# Nanobody designs against a WG repeat-containing protein

Target, a WG repeat-containing protein from Erysipelotrichia: MQIVECFGKNVFVGKQMVGYIDREGIFINRKKFADITPEGVISRDNIEVGYVDEDGYIIVRDIEVGYIDTDNNFVFYPGNDF

Starting nanobody, numbered sequentially along the chain: QVQLVESGGGLVQAGGSLRLSCAASGFTISNLPVHWYRQAPGKEREWVAAIARREGDTHYADSVKGRFTISRDNAKNTVYLQMNSLKPEDTAVYYCNVIEKLGITDVNEYWGQGTQVTVSA

Computed backbone of the complex, before any changes:
Amino acid sequence: MQIVECFGKNVFVGKQMVGYIDREGIFINRKKFADITPEGVISRDNIEVGYVDEDGYIIVRDIEVGYIDTDNNFVFYPGNDF
Amino acid sequence: QVQLVESGGGLVQAGGSLRLSCAASGFTISNLPVHWYRQAPGKEREWVAAIARREGDTHYADSVKGRFTISRDNAKNTVYLQMNSLKPEDTAVYYCNVIEKLGITDVNEYWGQGTQVTVSA
Repeated sequence: MQIVECFGKNVFVGKQMVGYIDREGIFINRKKFADITPEGVISRDNIEVGYVDEDGYIIVRDIEVGYIDTDNNFVFYPGNDF
Repeated sequence: QVQLVESGGGLVQAGGSLRLSCAASGFTISNLPVHWYRQAPGKEREWVAAIARREGDTHYADSVKGRFTISRDNAKNTVYLQMNSLKPEDTAVYYCNVIEKLGITDVNEYWGQGTQVTVSA
């Protein structure tokens, strides 16, 4: 069983901190991007749109969009339209 | 020993083309995310392009879309940046960056030493 311990952690795009994650969701630039479960399931409007895979990469709509760093922050590649 | 080596930079006139290479040794790059960054004199390093683990999963900065193409050659353990329609504004040192995941939270980040691209008017 995979547990993603991301609550209380930050969201980066490249090297720039742009948001945070709490139990209310993943927030980017003060806007809610999505919800996430401890198992790493990512959803928008109650529809699963992505997940954190077993290696710690972040997949949204079947596209690898980022990874979880050493401090459990979400790091998204630049250039994605969220 | 892990090493990234960029090559293919040089002096070119505006409108010309160059292909940069980022060759890895000491690890396999073909299944890892790879990014290109550039840094012009007096400016902060800026992101240019990325290729994710999956083939065809590529991303570009708005300033280079339609002109630059990132690609991977698994047989050569190398990632390329094809730069067409070059402009003086593309003048910079270009760096490749590799993200290697060792576990769900374990990550290594590697950088090359850079290759100079100079585009004359």

All structures and binding outcomes here are predicted, not measured.

## Design 1: A52L+G103P

Carrying A52L+G103P, the binder is predicted to bind less well than the starting design. A52 in CDR2 rests against target E64, while G103 in CDR3 only grazes target D55. Leucine adds bulk and proline restricts the backbone. The variant has no reliable pose, and either replacement could be responsible.

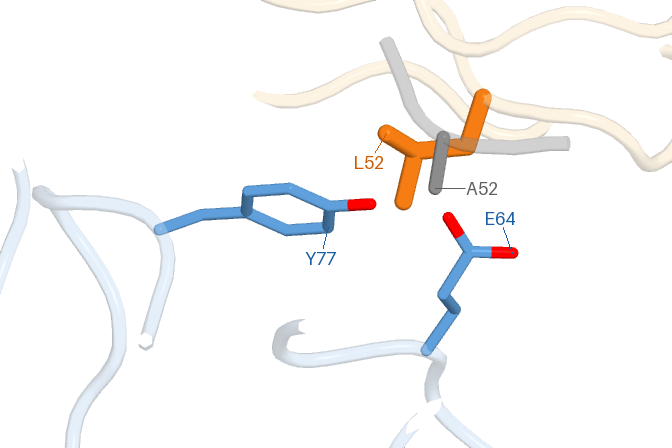
A52L beside target E64 and Y77, with the old side chain gray, the new one orange and target residues blue. Each close-up shows one of several predicted models, with close polar atoms joined by dashes; some don't hold up in repeat predictions, and the text doesn't count them.

## Design 2: A52I+R53H+E109R

Here A52I+R53H+E109R lowers predicted binding. R53 in CDR2 forms salt bridges with target D53 and E64, which the shorter, mostly neutral histidine is unlikely to keep. E109R puts a positive charge where CDR3 pairs with target K15, and isoleucine enlarges position 52. The new contacts are too uncertain to separate these effects.

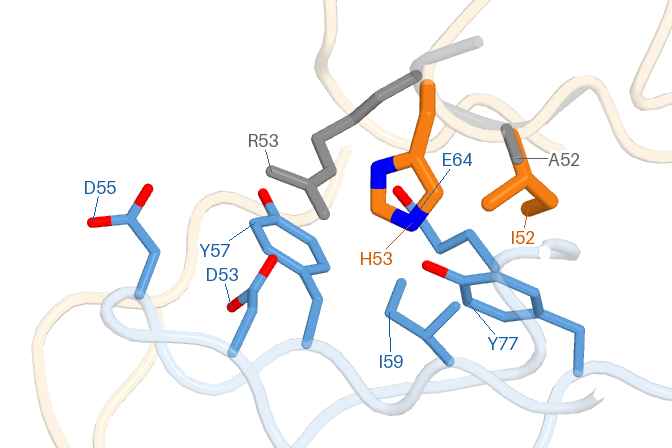
R53H and A52I, laid onto the earlier pose, near target D53, Y57, E64 and Y77.

## Design 3: H59L+I99Q+G103Y

Predicted engagement of the target by the H59L+I99Q+G103Y variant wanes. Leucine cannot make the hydrogen bond from H59 in CDR2 to target N80. Glutamine brings a polar group to where I99 in CDR3 meets target Y67, and tyrosine adds a large ring at 103. No dependable pose shows which matters most.

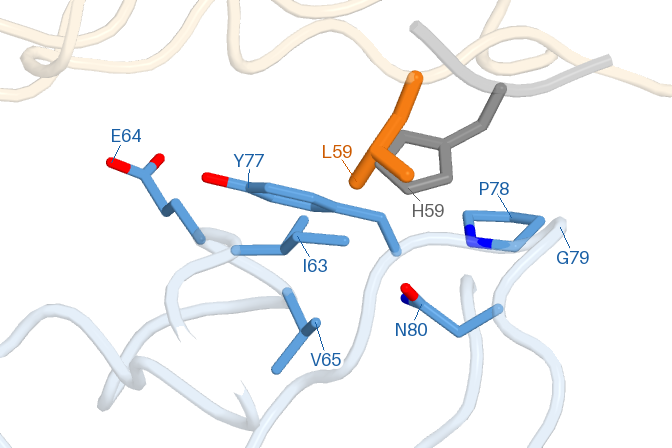
H59L near target Y77, P78 and N80.

## Design 4: V34T+E100R

Summary for V34T+E100R: a neutral change in predicted binding. Neither position 34 in CDR1 nor position 100 in CDR3 holds a steady target contact before or after, which may explain why even a charge reversal is tolerated. Binder V107 loses its contact with target T70. The starting design remains the best so far.

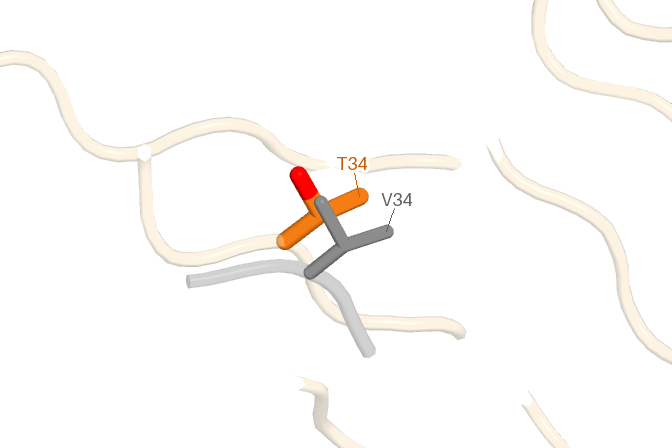
V34T, with no target residue close enough to draw.

## Design 5: A52N+R54I+I99F

With A52N+R54I+I99F, predicted binding is impaired relative to the best design so far. R54 in CDR2 makes a salt bridge and a hydrogen bond with target D62, neither of which an isoleucine side chain can supply. Asparagine and phenylalanine also need more room beside target E64 and Y67. The variant's placement is uncertain, so these remain possible causes only.

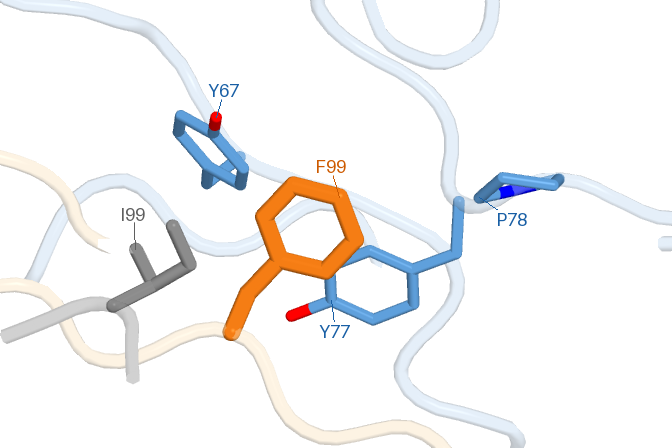
I99F near target Y67, Y77 and P78.

## Design 6: N31R+E55D+T105E

Here N31R+E55D+T105E raises predicted binding. In CDR3, T105 has a backbone hydrogen bond with target T70; E105 instead lies against target N72 and hydrogen-bonds to it. Binder positions 31 in CDR1 and 55 in CDR2 have no steady contact before or after, and binder R54 loses its hydrogen bond to target D62.

The longer glutamate reaching an amide partner is a plausible benefit, though it is not tested alone. All three replacements carry forward.

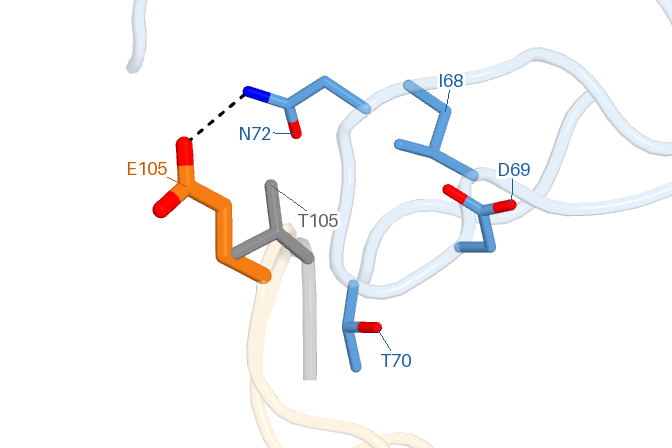
T105E near target D69, T70 and N72.

## Design 7: R53G+I104L+V107T

Modelled engagement by the R53G+I104L+V107T variant weakens against design 6. Glycine removes the side chain that pairs with target D53 and E64. In CDR3, leucine reshapes the residue touching target Q2, and threonine adds a hydroxyl beside target D69 and T70. Without a trustworthy pose, the contacts do not explain the decline.

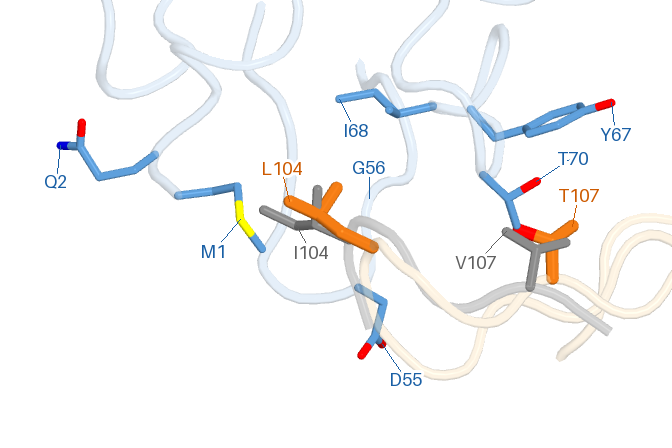
I104L and V107T near target Q2, I68 and T70.

## Design 8: L32A+P33I+I104P

Summary for L32A+P33I+I104P: a predicted setback. In CDR1, L32 only brushes target Y57, but P33 sits against the rings of target Y57 and Y77. Removing that proline and introducing one at 104, beside target Q2, could disturb both loops. The model finds no convincing arrangement.

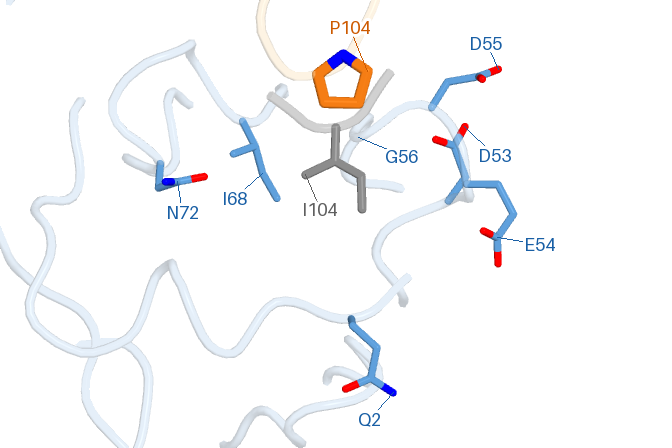
I104P near target Q2, E54 and G56.

## Design 9: A52S+I99V

Carrying A52S+I99V, the binder is predicted to bind far less well than design 6, and its pose is unresolved. Serine adds a hydroxyl against target E64, and valine removes a carbon beside target Y67. So large a loss from such small changes suggests that at least one site needs a close fit.

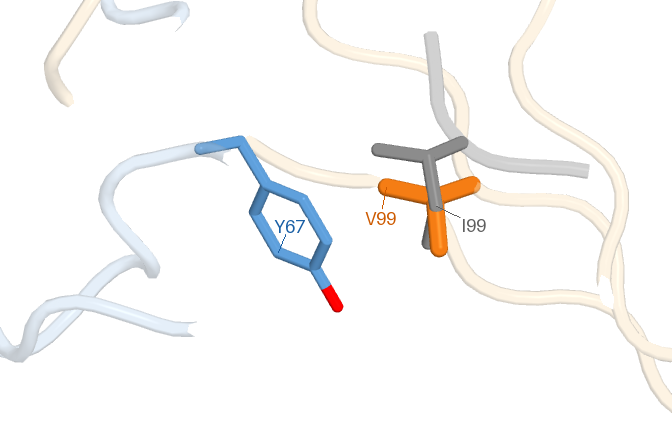
I99V beside target Y67.

## Design 10: P33V+D57Y+E105L

Here P33V+D57Y+E105L sharply lowers predicted binding. Valine replaces the proline against target Y57 and Y77. Tyrosine adds bulk in CDR2, where D57 touches target I63 and hydrogen-bonds to the backbone of target E64. Leucine cannot keep the side-chain hydrogen bond to target N72. No firm pose emerges to distinguish these changes.

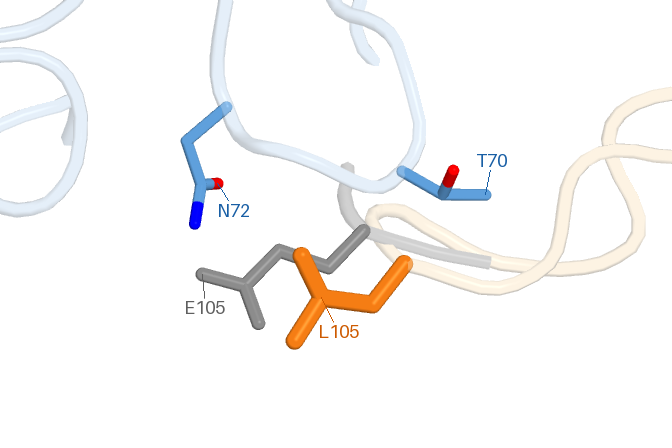
E105L near target T70 and N72.

## Design 11: L32V+H35R+V107T

Predicted engagement by the L32V+H35R+V107T variant declines. H35 in CDR1 lies against target Y77, where a long, charged arginine may fit poorly. The other replacements shorten a residue that scarcely reaches target Y57 and add polarity beside target D69 and T70. The pose is unreliable, leaving the cause open.

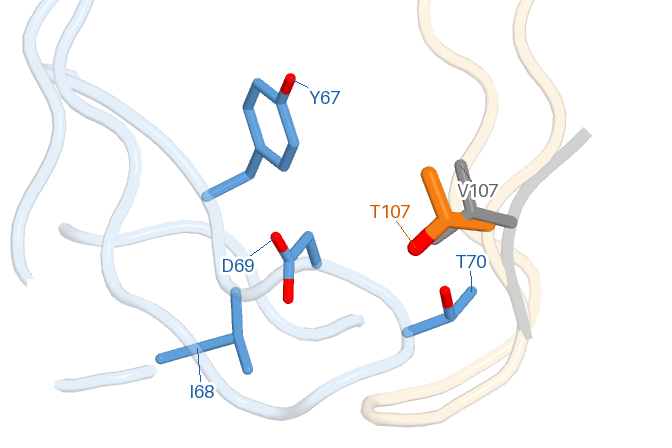
V107T near target I68, D69 and T70.

## Design 12: R53Y+R54D+K101R

Summary for R53Y+R54D+K101R: a large predicted setback, with no settled pose. CDR2 loses positive charge and gains an acid near target D53, D62 and E64, which could cause repulsion. K101 in CDR3 lies along target D55, G56 and Y57 and hydrogen-bonds to the target I68 backbone. Arginine keeps its charge, but the broader tip may not fit.

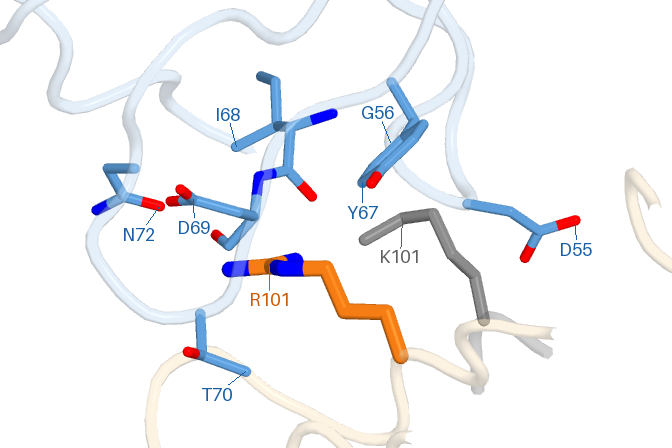
K101R, laid onto the earlier pose, near target D55, G56 and I68.

## Design 13: P33D+R53H

With P33D+R53H, predicted binding is greatly impaired relative to design 6. Aspartate puts a charge where proline meets target Y57 and Y77, and histidine is unlikely to maintain the salt bridges to target D53 and E64. The new pose is doubtful, but every replacement of P33 so far accompanies a loss.

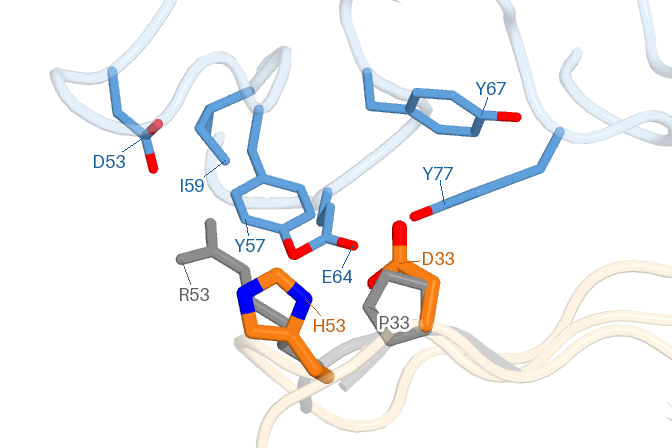
R53H and P33D, laid onto the earlier pose, near target D53, Y57, E64 and Y77.

## Design 14: L32S+A52S+E105L

Here L32S+A52S+E105L lowers predicted binding substantially. Serines replace the residues next to target Y57 and E64, and leucine removes the polar group bonded to target N72. A52S and E105L each appear in an earlier large loss, so both are suspects, but no credible pose separates them.

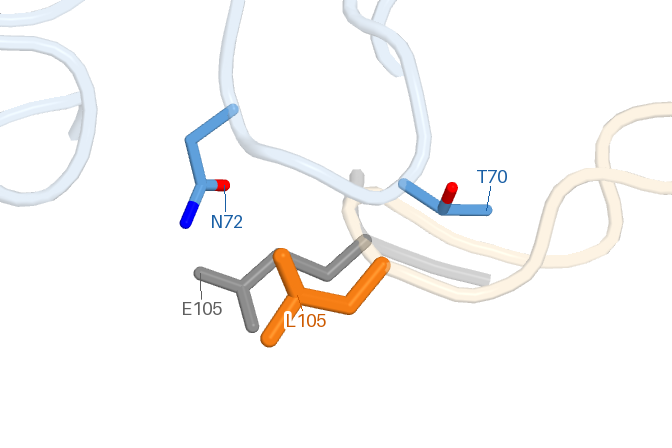
E105L beside target T70 and N72.

## Design 15: L32P+R53F+I104N

Modelled engagement by the L32P+R53F+I104N variant falls steeply. Proline constrains CDR1 near target Y57, phenylalanine sets an uncharged ring by target D53 and E64, and asparagine replaces the nonpolar contact with target Q2. The binder cannot be placed with confidence, and any of these may contribute.

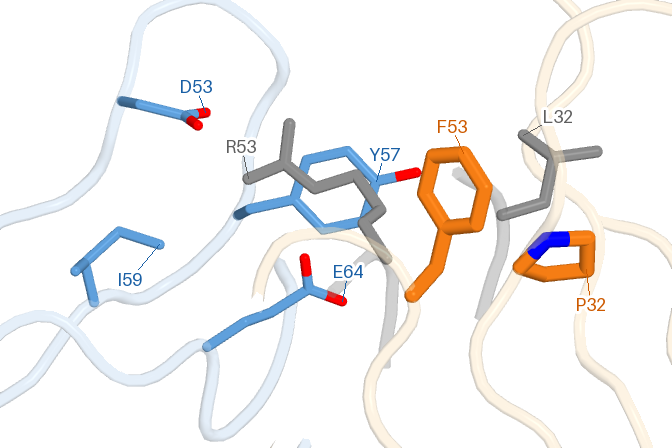
R53F and L32P near target D53, Y57 and E64.

## Design 16: V34T+R53G+V107T

Summary for V34T+R53G+V107T: a large predicted improvement over design 6. Position 53 gives up its salt bridges, and the glycine backbone hydrogen-bonds to target E64 and Y77. T107 keeps the contacts with target D69 and T70 and adds a hydrogen bond to the target I68 backbone, which valine's side chain cannot make. T34 has no steady contact.

CDR1 also gains contacts: the R31 backbone bonds to target Y57, P33 touches target Y67, and H35 hydrogen-bonds to that tyrosine. Binder I104 loses target Q2, and binder E105 loses its hydrogen bond to target N72.

Glycine may let the loops settle closer, but R53G and V107T also occur in design 7, with I104L instead of V34T. Their value therefore appears to depend on context: I104L may hurt, V34T may help, or both. All three replacements carry forward.

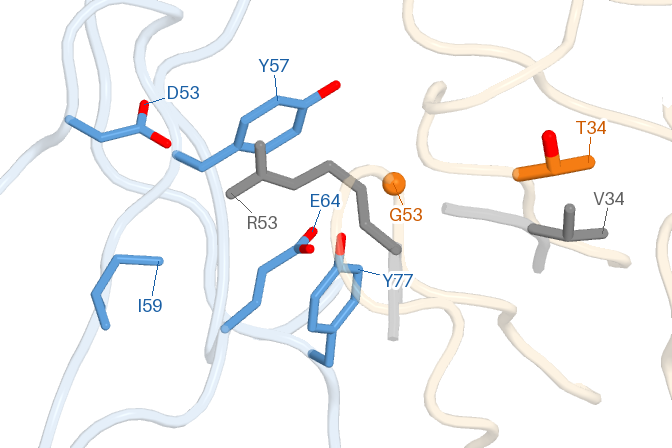
R53G and V34T with target D53, Y57, E64 and Y77.

## Design 17: A52F+H59I+E105K

Carrying A52F+H59I+E105K, the binder is predicted to bind far less well than design 16. A52 now touches target E64 and Y77, probably leaving little room for phenylalanine, and isoleucine replaces the histidine ring against target Y77. Lysine reverses the charge where binder E105 meets target I3, E5 and N72 and bonds to the E5 backbone. No reliable pose apportions the loss.

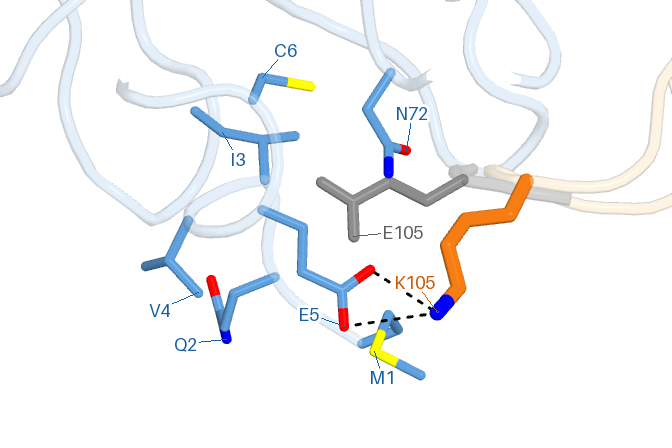
E105K near target I3, E5 and N72.

## Design 18: L32A+D57N

Here L32A+D57N raises predicted binding over design 16. Alanine gives up a faint contact with target Y57, while binder N57 grazes target I63 just as aspartate does. Binder R31 gains a salt bridge with target D55 and binder I104 regains target Q2, although I104 and E105 both lose target I3.

Removing a negative charge may suit this acidic surface. L32A may let CDR1 adjust, though it also appears in the weaker design 8. Neither is isolated, and both are kept.

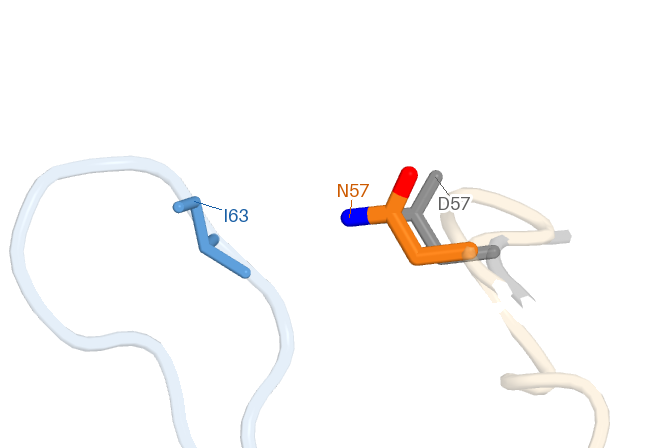
D57N beside target I63.

## The best design overall

Design 18 carries N31R+L32A+V34T+R53G+E55D+D57N+T105E+V107T. It has a confidently modelled interface and is predicted to bind far better than the start.

Final sequence: QVQLVESGGGLVQAGGSLRLSCAASGFTISRAPTHWYRQAPGKEREWVAAIAGRDGNTHYADSVKGRFTISRDNAKNTVYLQMNSLKPEDTAVYYCNVIEKLGIEDTNEYWGQGTQVTVSA

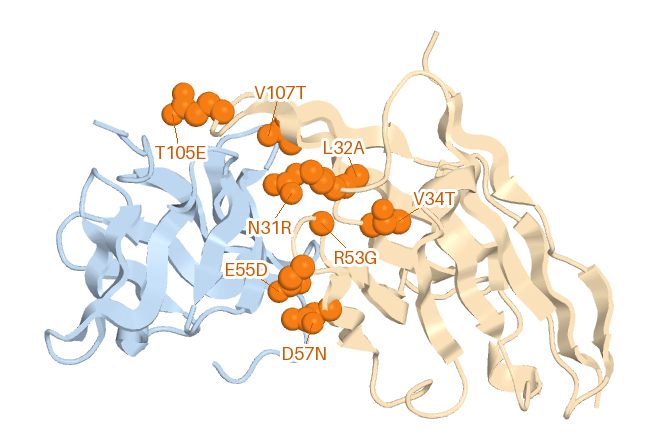
The final complex, with the target pale blue, the binder pale orange and side chains that differ from the start as orange spheres.

## What this target wants from a binder

The predictions favor close contact with target Y57, Y67 and Y77, supplied by a compact proline at binder position 33, histidines at 35 and 59, a small alanine at 52 and a nonpolar isoleucine at 99.

They also favor charges placed opposite their partners. Binder R31 pairs with target D55, and binder R54 now pairs with target D53, the former partner of R53. Binder E109 pairs with target K15, which framework Y37 and W111 also touch. In this setting glycine suits position 53, bonding through its backbone, and a neutral amide suits 57. Binder D55 hydrogen-bonds with target E64 but also brings like charges together, a possible liability.

In CDR3, the favored design uses K101 and the T107 hydroxyl to bond to the target I68 backbone. I104 lies against target Q2, V52 and G56, and E105 against target E5 and N72.

The predictions argue against replacing P33 or I99, enlarging A52, putting rings at 53, or using leucine or lysine at 105. Each of these is tested only alongside other replacements, so the advice is firmer for whole combinations than for any single residue.